Tuning an antibody against ribosomal protein uS10

Target, small ribosomal subunit protein uS10 from candidate phyla bacteria: MTSKKLDYKIKLKSYDHALLDQASKEIVKVAKKSGANVSGPVPLPTRKTIYTVNRASNVDKKSREQFEIRIHKRMILVSKSTQQTMEALTRLDIAAGVEIEIKTYDN

Starting antibody Fv: VH: EVKLQQSGAELARPGTSVKLSCKASGYAFTDYWIQWIKQRPGQGLEWIGAVLPLFELTRFSQKFKGKATLTADKSSSTAYMQLSSLSSEDSAVYFCARSLGPVFAPRSQANGYWGQGTSVTVSA VL: DIVMTQSQKFMSTSIGDRVSITCKASQNVKNGVAWYQQKPGQSPKLLIYSASTRQTGVPDRFIGSESGTDFTLTISNMQSEDLADYFCQQGNSKTGAFGAGTKLELK

The predicted pose of the binder on its target:
Amino acid sequence: MTSKKLDYKIKLKSYDHALLDQASKEIVKVAKKSGANVSGPVPLPTRKTIYTVNRASNVDKKSREQFEIRIHKRMILVSKSTQQTMEALTRLDIAAGVEIEIKTYDN
Amino acid sequence: EVKLQQSGAELARPGTSVKLSCKASGYAFTDYWIQWIKQRPGQGLEWIGAVLPLFELTRFSQKFKGKATLTADKSSSTAYMQLSSLSSEDSAVYFCARSLGPVFAPRSQANGYWGQGTSVTVSA
Amino acid sequence: DIVMTQSQKFMSTSIGDRVSITCKASQNVKNGVAWYQQKPGQSPKLLIYSASTRQTGVPDRFIGSESGTDFTLTISNMQSEDLADYFCQQGNSKTGAFGAGTKLELK
Repeated sequence: MTSKKLDYKIKLKSYDHALLDQASKEIVKVAKKSGANVSGPVPLPTRKTIYTVNRASNVDKKSREQFEIRIHKRMILVSKSTQQTMEALTRLDIAAGVEIEIKTYDN
Repeated sequence: EVKLQQSGAELARPGTSVKLSCKASGYAFTDYWIQWIKQRPGQGLEWIGAVLPLFELTRFSQKFKGKATLTADKSSSTAYMQLSSLSSEDSAVYFCARSLGPVFAPRSQANGYWGQGTSVTVSA
Repeated sequence: DIVMTQSQKFMSTSIGDRVSITCKASQNVKNGVAWYQQKPGQSPKLLIYSASTRQTGVPDRFIGSESGTDFTLTISNMQSEDLADYFCQQGNSKTGAFGAGTKLELK
């Protein structure tokens, strides 16, 4: 039986930076414990969206409020991972507010 | 477009085995779980197990350990389920389904895309 | 082993009614619950994931909610095309157990 080693990039996105950072820490911790090499988490450019709304009780036509939504992103590179690494990662309980993309590479 | 194309209907005798296939297209086959679900006529859905093709990681319900074997062929993007020691209780429609999100993403807990089902009939 | 219990096997309803289908988990599964609709001769269709998030293309009248280990799928303003079987599933942790299902029937 041949043990394969894989490299993969894990990209995480969330509107909630605390959830994002928590998930990133858990991924790094588990990957390192399994013996894989880990680079990151590295912040990626944040996407920002601004919304303008008027308040329901507003009687002054010039009054308004602005809200912004930010999509925070992190990248983690995992190298020299094994089947045990992926098995451990699949048992993580990641918060639903965190989106994850994975791209794997065969060595 | 994500598609799961399942193999055709099977007619089998008790005590034999059958191997069902689920050919995937339109996505990165290795990165998503394929789950297998049983449905007897007029009955509910039973979860059999799942395979992650990347390392052929498998999970099974206790009821189906020893009954079902799950494999995946990366080169053909096809998942397989073999059912052994067939009995009349194995007569059912079997679905494959792909998880909504990859690997350990939170959405991996739900089945977003379903095959059309394969009917297995076990008769004496 | 996690058991998902749908206590009502059948529910009679009328077009325009508000219908609630319940599902109880045998232990804490956080929000790792999905709801599926299945019509005769068809494959199941994902309606709700993460307990309350609608899948793309699912009408707003389908509402998922949770309270502890109790999960509810509510259909506001029942339509004729909503007559189907409904299943809950937990996908959290190690297995993907389904509830036994609830069939909606027209009075």

Residues are numbered sequentially along each chain, without an antibody numbering scheme. All structures and binding effects here came from computation, and none was measured.

The site spanned a helix carrying target Gln83, Met86, Glu87, Leu89, Thr90 and Arg91, a loop from Leu92 to Ala96, and a strand from Ile100 to Thr104. At the start, heavy-chain Trp33, Phe55, Leu57, Arg59 and Val103 met the helix, Leu54 the strand and Pro106 the loop, while Phe104 bridged helix and strand. Each mutant was built on, and compared with, the best design so far, called the working design.

The first mutant changed heavy-chain Leu54 to Ile, Ala105 to Thr and Pro106 to Lys, and came out ahead in the prediction. The pose shifted. Ile54 kept leucine's contact with target Thr104 and added Ile102, while Thr105 grazed the loop. Pro106 had rested on target Ile94 and Ala96, whereas Lys106 made a backbone hydrogen bond to Asp93. Heavy-chain Arg59 also gained a salt bridge to target Glu87. Removing proline frees a backbone NH, which may have helped, but no replacement could be credited alone. All three entered the working design.

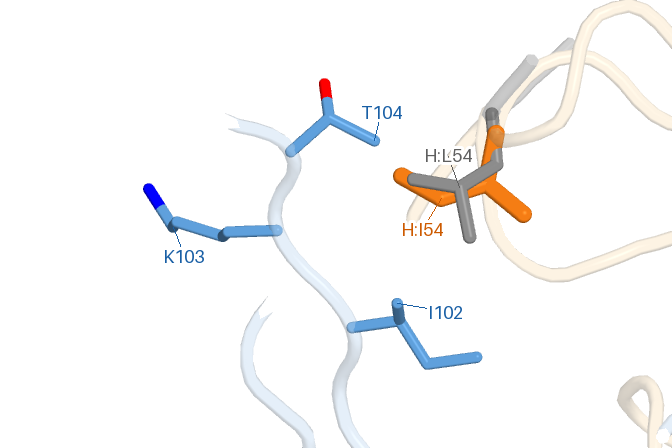
Heavy-chain Leu54 to Ile near target Ile102, Lys103 and Thr104, with the old binder laid onto the new pose, the old side chain gray, the new one orange and target residues blue. Dashes in these pictures mark polar contacts in a single prediction; the text counts only contacts that most of the models share.

Changing heavy-chain Ile54 back to Leu, Leu57 to Glu and Phe104 to Trp put the next mutant far behind. It had no reliable pose, so its contacts could not be read. Phe104 had nestled among target Ile10, Leu89, Thr90, Leu92, Ile100 and Ile102, where tryptophan may have been too bulky. Glu57 might also have been repelled by target Glu87.

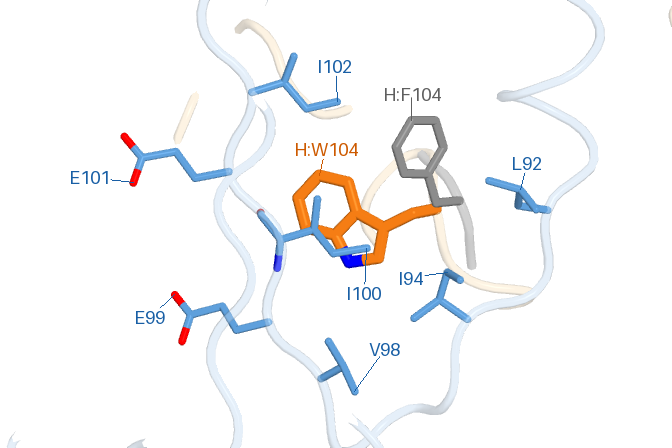
Heavy-chain Phe104 to Trp, laid onto the earlier pose, with target Leu92, Ile94, Ile100 and Ile102.

With heavy-chain Asp31 to Tyr and Leu57 to Asn, the prediction came out behind. Asp31 had only brushed target Ile102, while Tyr31 lay against Glu101 and Ile102 and hydrogen-bonded to the latter's backbone. Asn57, however, gave up leucine's packing on target Gln83 and Glu87, barely reaching the helix. That loss may have outweighed the gain.

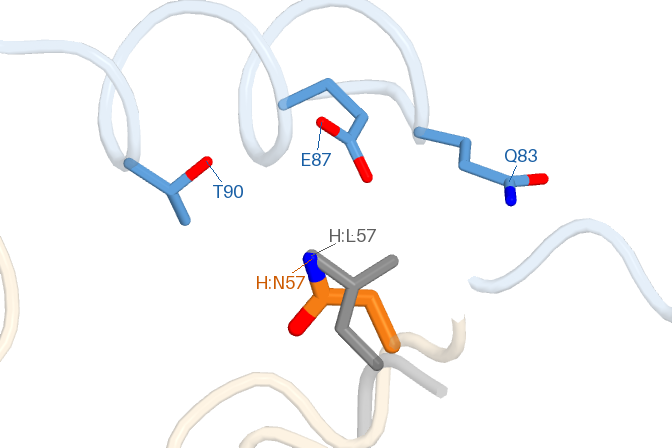
Heavy-chain Leu57 to Asn beside target Gln83, Glu87 and Thr90.

Heavy-chain Leu52 to Tyr also finished behind. Leucine had scarcely touched target Thr90, and tyrosine pressed on both Met86 and Thr90. But heavy-chain Val103 lost Thr90, and Arg59 ended up near the like-charged target Arg91. The larger ring seemed to win its contacts by disturbing its neighbors.

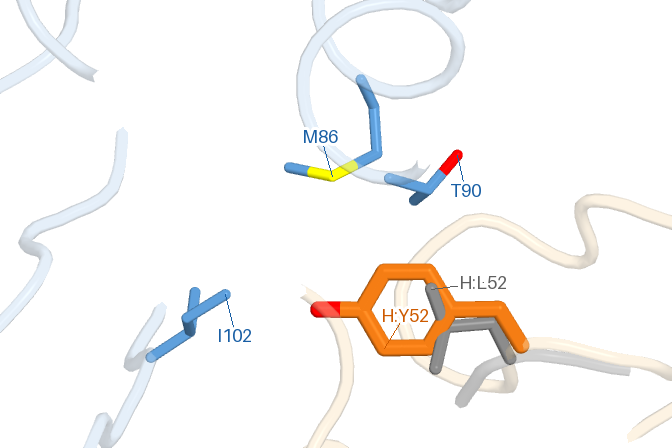
Heavy-chain Leu52 to Tyr with target Met86, Thr90 and Ile102.

Replacing heavy-chain Trp33 with Met left the mutant behind the working design. Tryptophan had rested against target Thr90, while methionine found no lasting contact. A slim, flexible chain apparently could not stand in for the broad ring.

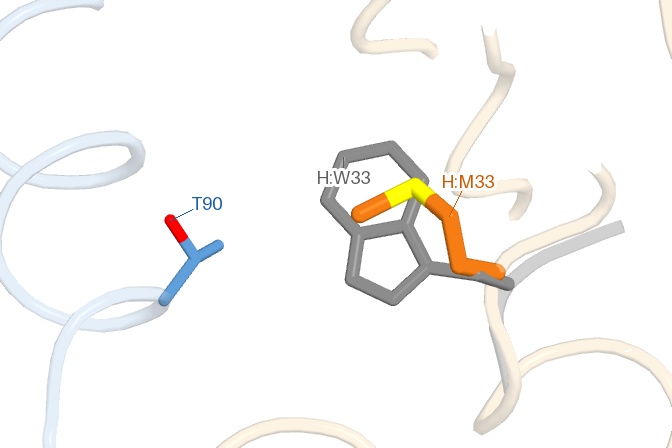
Heavy-chain Trp33 to Met near target Thr90.

The pair of heavy-chain Thr30 to Asp and Leu57 to Phe came out behind. Position 30 stayed off the target either way, and Phe57 held target Gln83 but let go of Glu87. The pose moved, bringing some new packing, but heavy-chain Trp33 and Val103 lost target Thr90, and Phe104 lost its backbone hydrogen bond to Ile94.

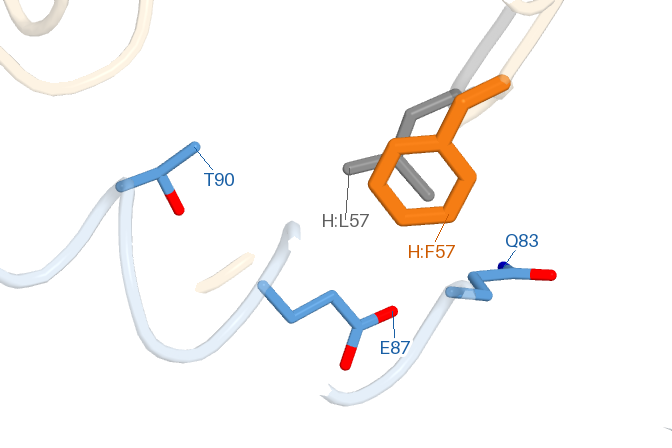
Heavy-chain Leu57 to Phe, made alongside Thr30 to Asp, with target Gln83, Glu87 and Thr90.

On its own, heavy-chain Leu57 to Phe again fell behind. The ring traded target Glu87 for Met86, and the same Thr90 contacts and Ile94 hydrogen bond disappeared. Phenylalanine was therefore enough to cause those losses, perhaps by wedging against the helix.

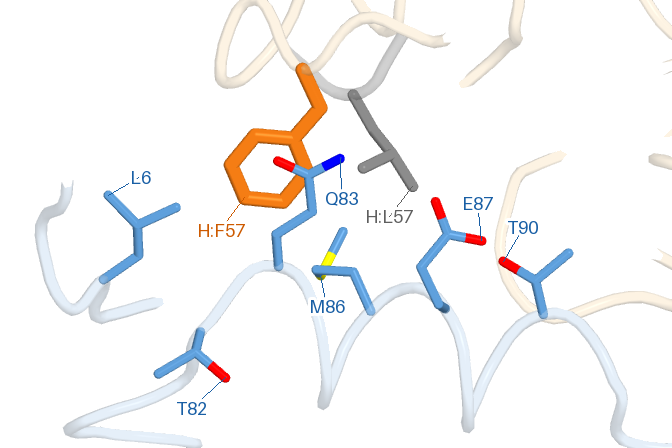
Heavy-chain Leu57 to Phe alone, with target Gln83, Met86, Glu87 and Thr90.

Heavy-chain Asp31 to Asn moved ahead in the prediction. Where aspartate had only skimmed target Ile102, asparagine packed against it and hydrogen-bonded to its backbone. An amide can donate a hydrogen bond, as a carboxylate cannot, and dropping the charge near target Glu101 may also have helped. Tyr31 had made a similar bond, but never without Asn57 confusing the result. Asn31 joined the working design.

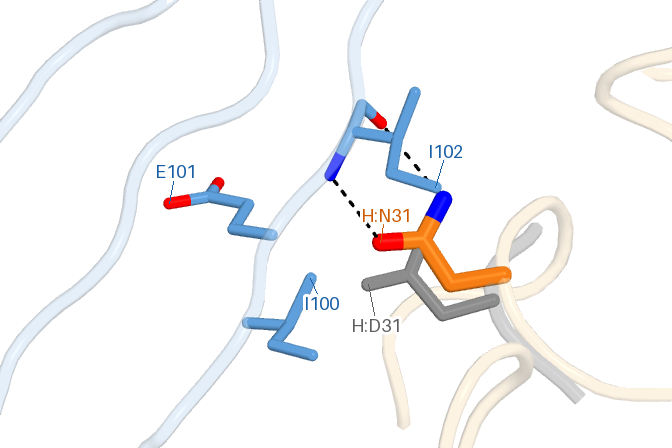
Heavy-chain Asp31 to Asn beside target Ile100, Glu101 and Ile102.

Combining heavy-chain Trp33 to Asn with Lys106 back to Pro landed far behind. Asn33, like methionine before it, lost target Thr90. Pro106 still touched target Asp93 but lacked the backbone hydrogen bond, and heavy-chain Arg59 lost its bonds to both Glu87 and Thr90. Helix and loop contacts weakened together, which could explain the size of the drop.

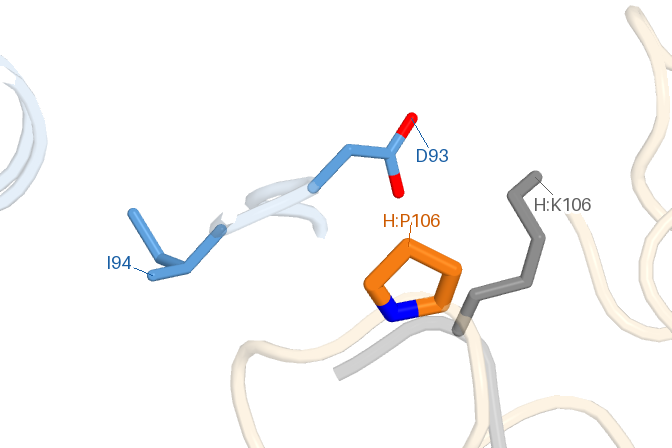
Heavy-chain Lys106 to Pro with target Asp93 and Ile94.

For heavy-chain Leu57 to Tyr, the prediction was behind. Leucine now covered target Gln83, Met86 and Glu87; tyrosine lost Met86 but hydrogen-bonded to Glu87. Meanwhile, heavy-chain Arg59 lost its salt bridge to that glutamate, and Phe55 left target Thr90. As with phenylalanine, a ring here seemed to unsettle nearby contacts.

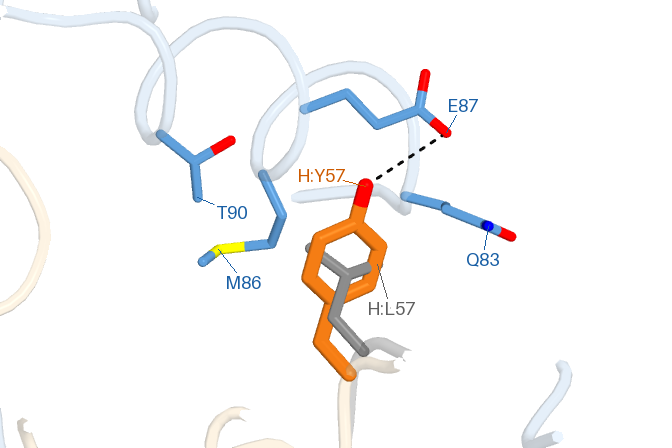
Heavy-chain Leu57 to Tyr against target Gln83, Met86, Glu87 and Thr90.

Heavy-chain Leu52 to Asp came out far behind. No dependable pose emerged, and leucine's faint contact with target Thr90 did not explain so large an effect. Possibly Leu52 supported its own loop, or a charge was costly to bury near target Met86.

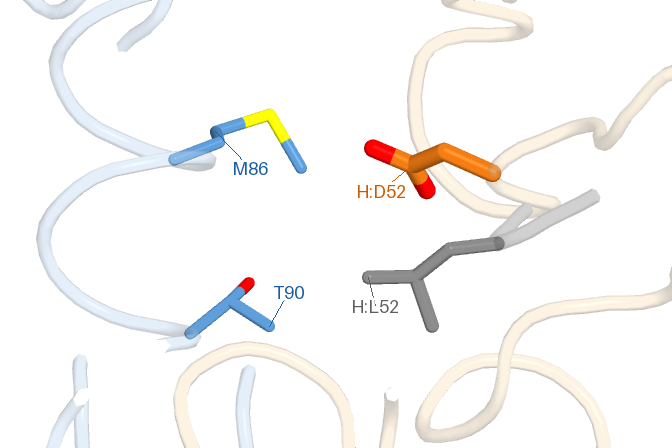
Heavy-chain Leu52 to Asp near target Met86 and Thr90.

Heavy-chain Ala28 to Asp, together with light-chain Lys94 to Arg, came out ahead. Ala28 had made no steady contact, but Asp28 formed a salt bridge with target Lys103. Arg94 turned lysine's slight touch on target Glu87 into another. Each also sat near a like charge, target Glu101 and Arg91 respectively. Elsewhere, heavy-chain Thr105 reached target Ile100, Lys106 bonded backbone to backbone with Ile94, and Gln109 hydrogen-bonded to Asp93, though Ile54 lost a contact with Lys103. The salt bridges plausibly outweighed the repulsions, but their shares were not separated. Both replacements were carried forward.

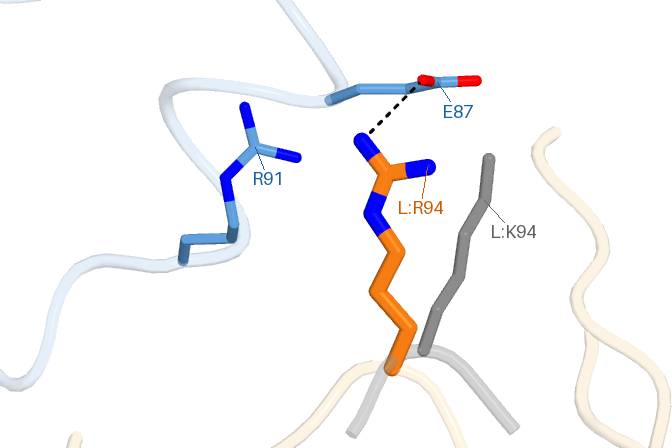
Light-chain Lys94 to Arg with target Glu87 and Arg91.

A mutant with heavy-chain Phe104 to Ile and Asn111 to Met, plus light-chain Val33 to Leu, dropped behind. The latter two positions had no steady target contact before or after. Ile104 kept the backbone bond to target Ile94 and packed on that residue, but lost Ile10, Thr90 and Ile102. The smaller side chain probably underfilled the hydrophobic pocket.

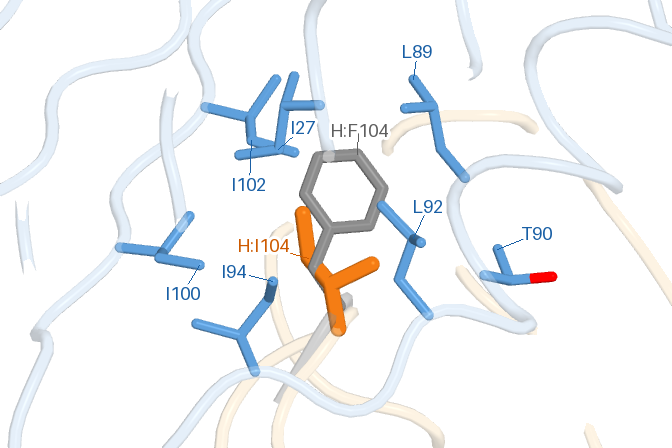
Heavy-chain Phe104 to Ile among target Leu89, Thr90, Leu92, Ile94, Ile100 and Ile102.

Light-chain Gly32 to Tyr came out about level. Glycine had been out of contact, while tyrosine packed on and hydrogen-bonded to target Asp93. Heavy-chain Glu56 also gained a salt bridge to target Lys4. The contacts did not explain why these additions brought no benefit, and the working design kept glycine.

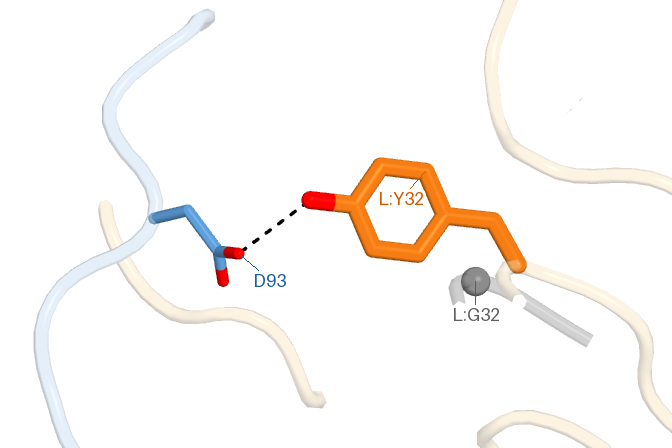
Light-chain Gly32 to Tyr beside target Asp93.

Heavy-chain Asp28 to Asn, Phe104 to Tyr and Thr105 to Tyr together fell far behind. Asn28 lost the salt bridge to target Lys103. Tyr104 hydrogen-bonded to the backbone of target Ile100 and kept its bond to Ile94, but packed only on those two residues. Tyr105 moved from target Ile100 to Ala96, and heavy-chain Asn31 lost Ile102. The hydroxyl at 104 may have suited the greasy pocket poorly, though any of the three could have contributed.

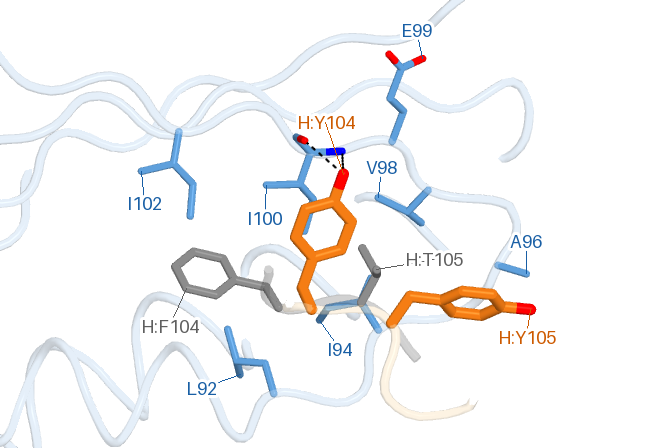
Heavy-chain Phe104 to Tyr and Thr105 to Tyr with target Leu92, Ile94, Ala96, Ile100 and Ile102.

The best design overall carried heavy-chain Asp28, Asn31, Ile54, Thr105 and Lys106, with light-chain Arg94. It came out far ahead of the start in the prediction, and its modelled interface was moderately confident.

Final design: VH: EVKLQQSGAELARPGTSVKLSCKASGYDFTNYWIQWIKQRPGQGLEWIGAVLPIFELTRFSQKFKGKATLTADKSSSTAYMQLSSLSSEDSAVYFCARSLGPVFTKRSQANGYWGQGTSVTVSA VL: DIVMTQSQKFMSTSIGDRVSITCKASQNVKNGVAWYQQKPGQSPKLLIYSASTRQTGVPDRFIGSESGTDFTLTISNMQSEDLADYFCQQGNSRTGAFGAGTKLELK

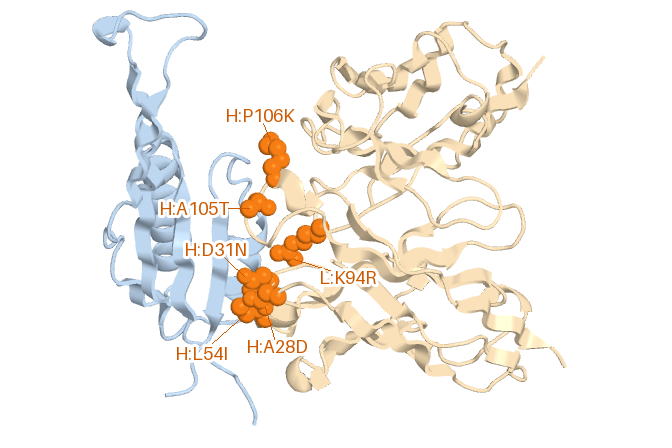
The whole final complex, with the target pale blue, the binder pale orange and side chains that differ from the start as orange spheres.

At the center of this site, the predictions favored heavy-chain Phe104 in the hydrophobic pocket between helix and strand, although its alternatives were only tried alongside other replacements. Along the helix, they favored heavy-chain Trp33, Phe55, Val103 and Arg59 gathered around target Thr90, with medium-sized leucines at 52 and 57.

Around that core, they favored hydrogen bonds to the target backbone, from heavy-chain Asn31 to Ile102 and from the main chain at 104 and 106 to Ile94. Heavy-chain Ile54 and Thr105 covered the strand. At the rim, the preferred design set heavy-chain Asp28 against target Lys103 and light-chain Arg94 against target Glu87.

On the heavy chain, the predictions argued against rings at 52 or 57, an acid at 52, smaller side chains at 33 and, less certainly, proline at 106. New contacts did not pay when they came at the expense of those already holding the helix and pocket.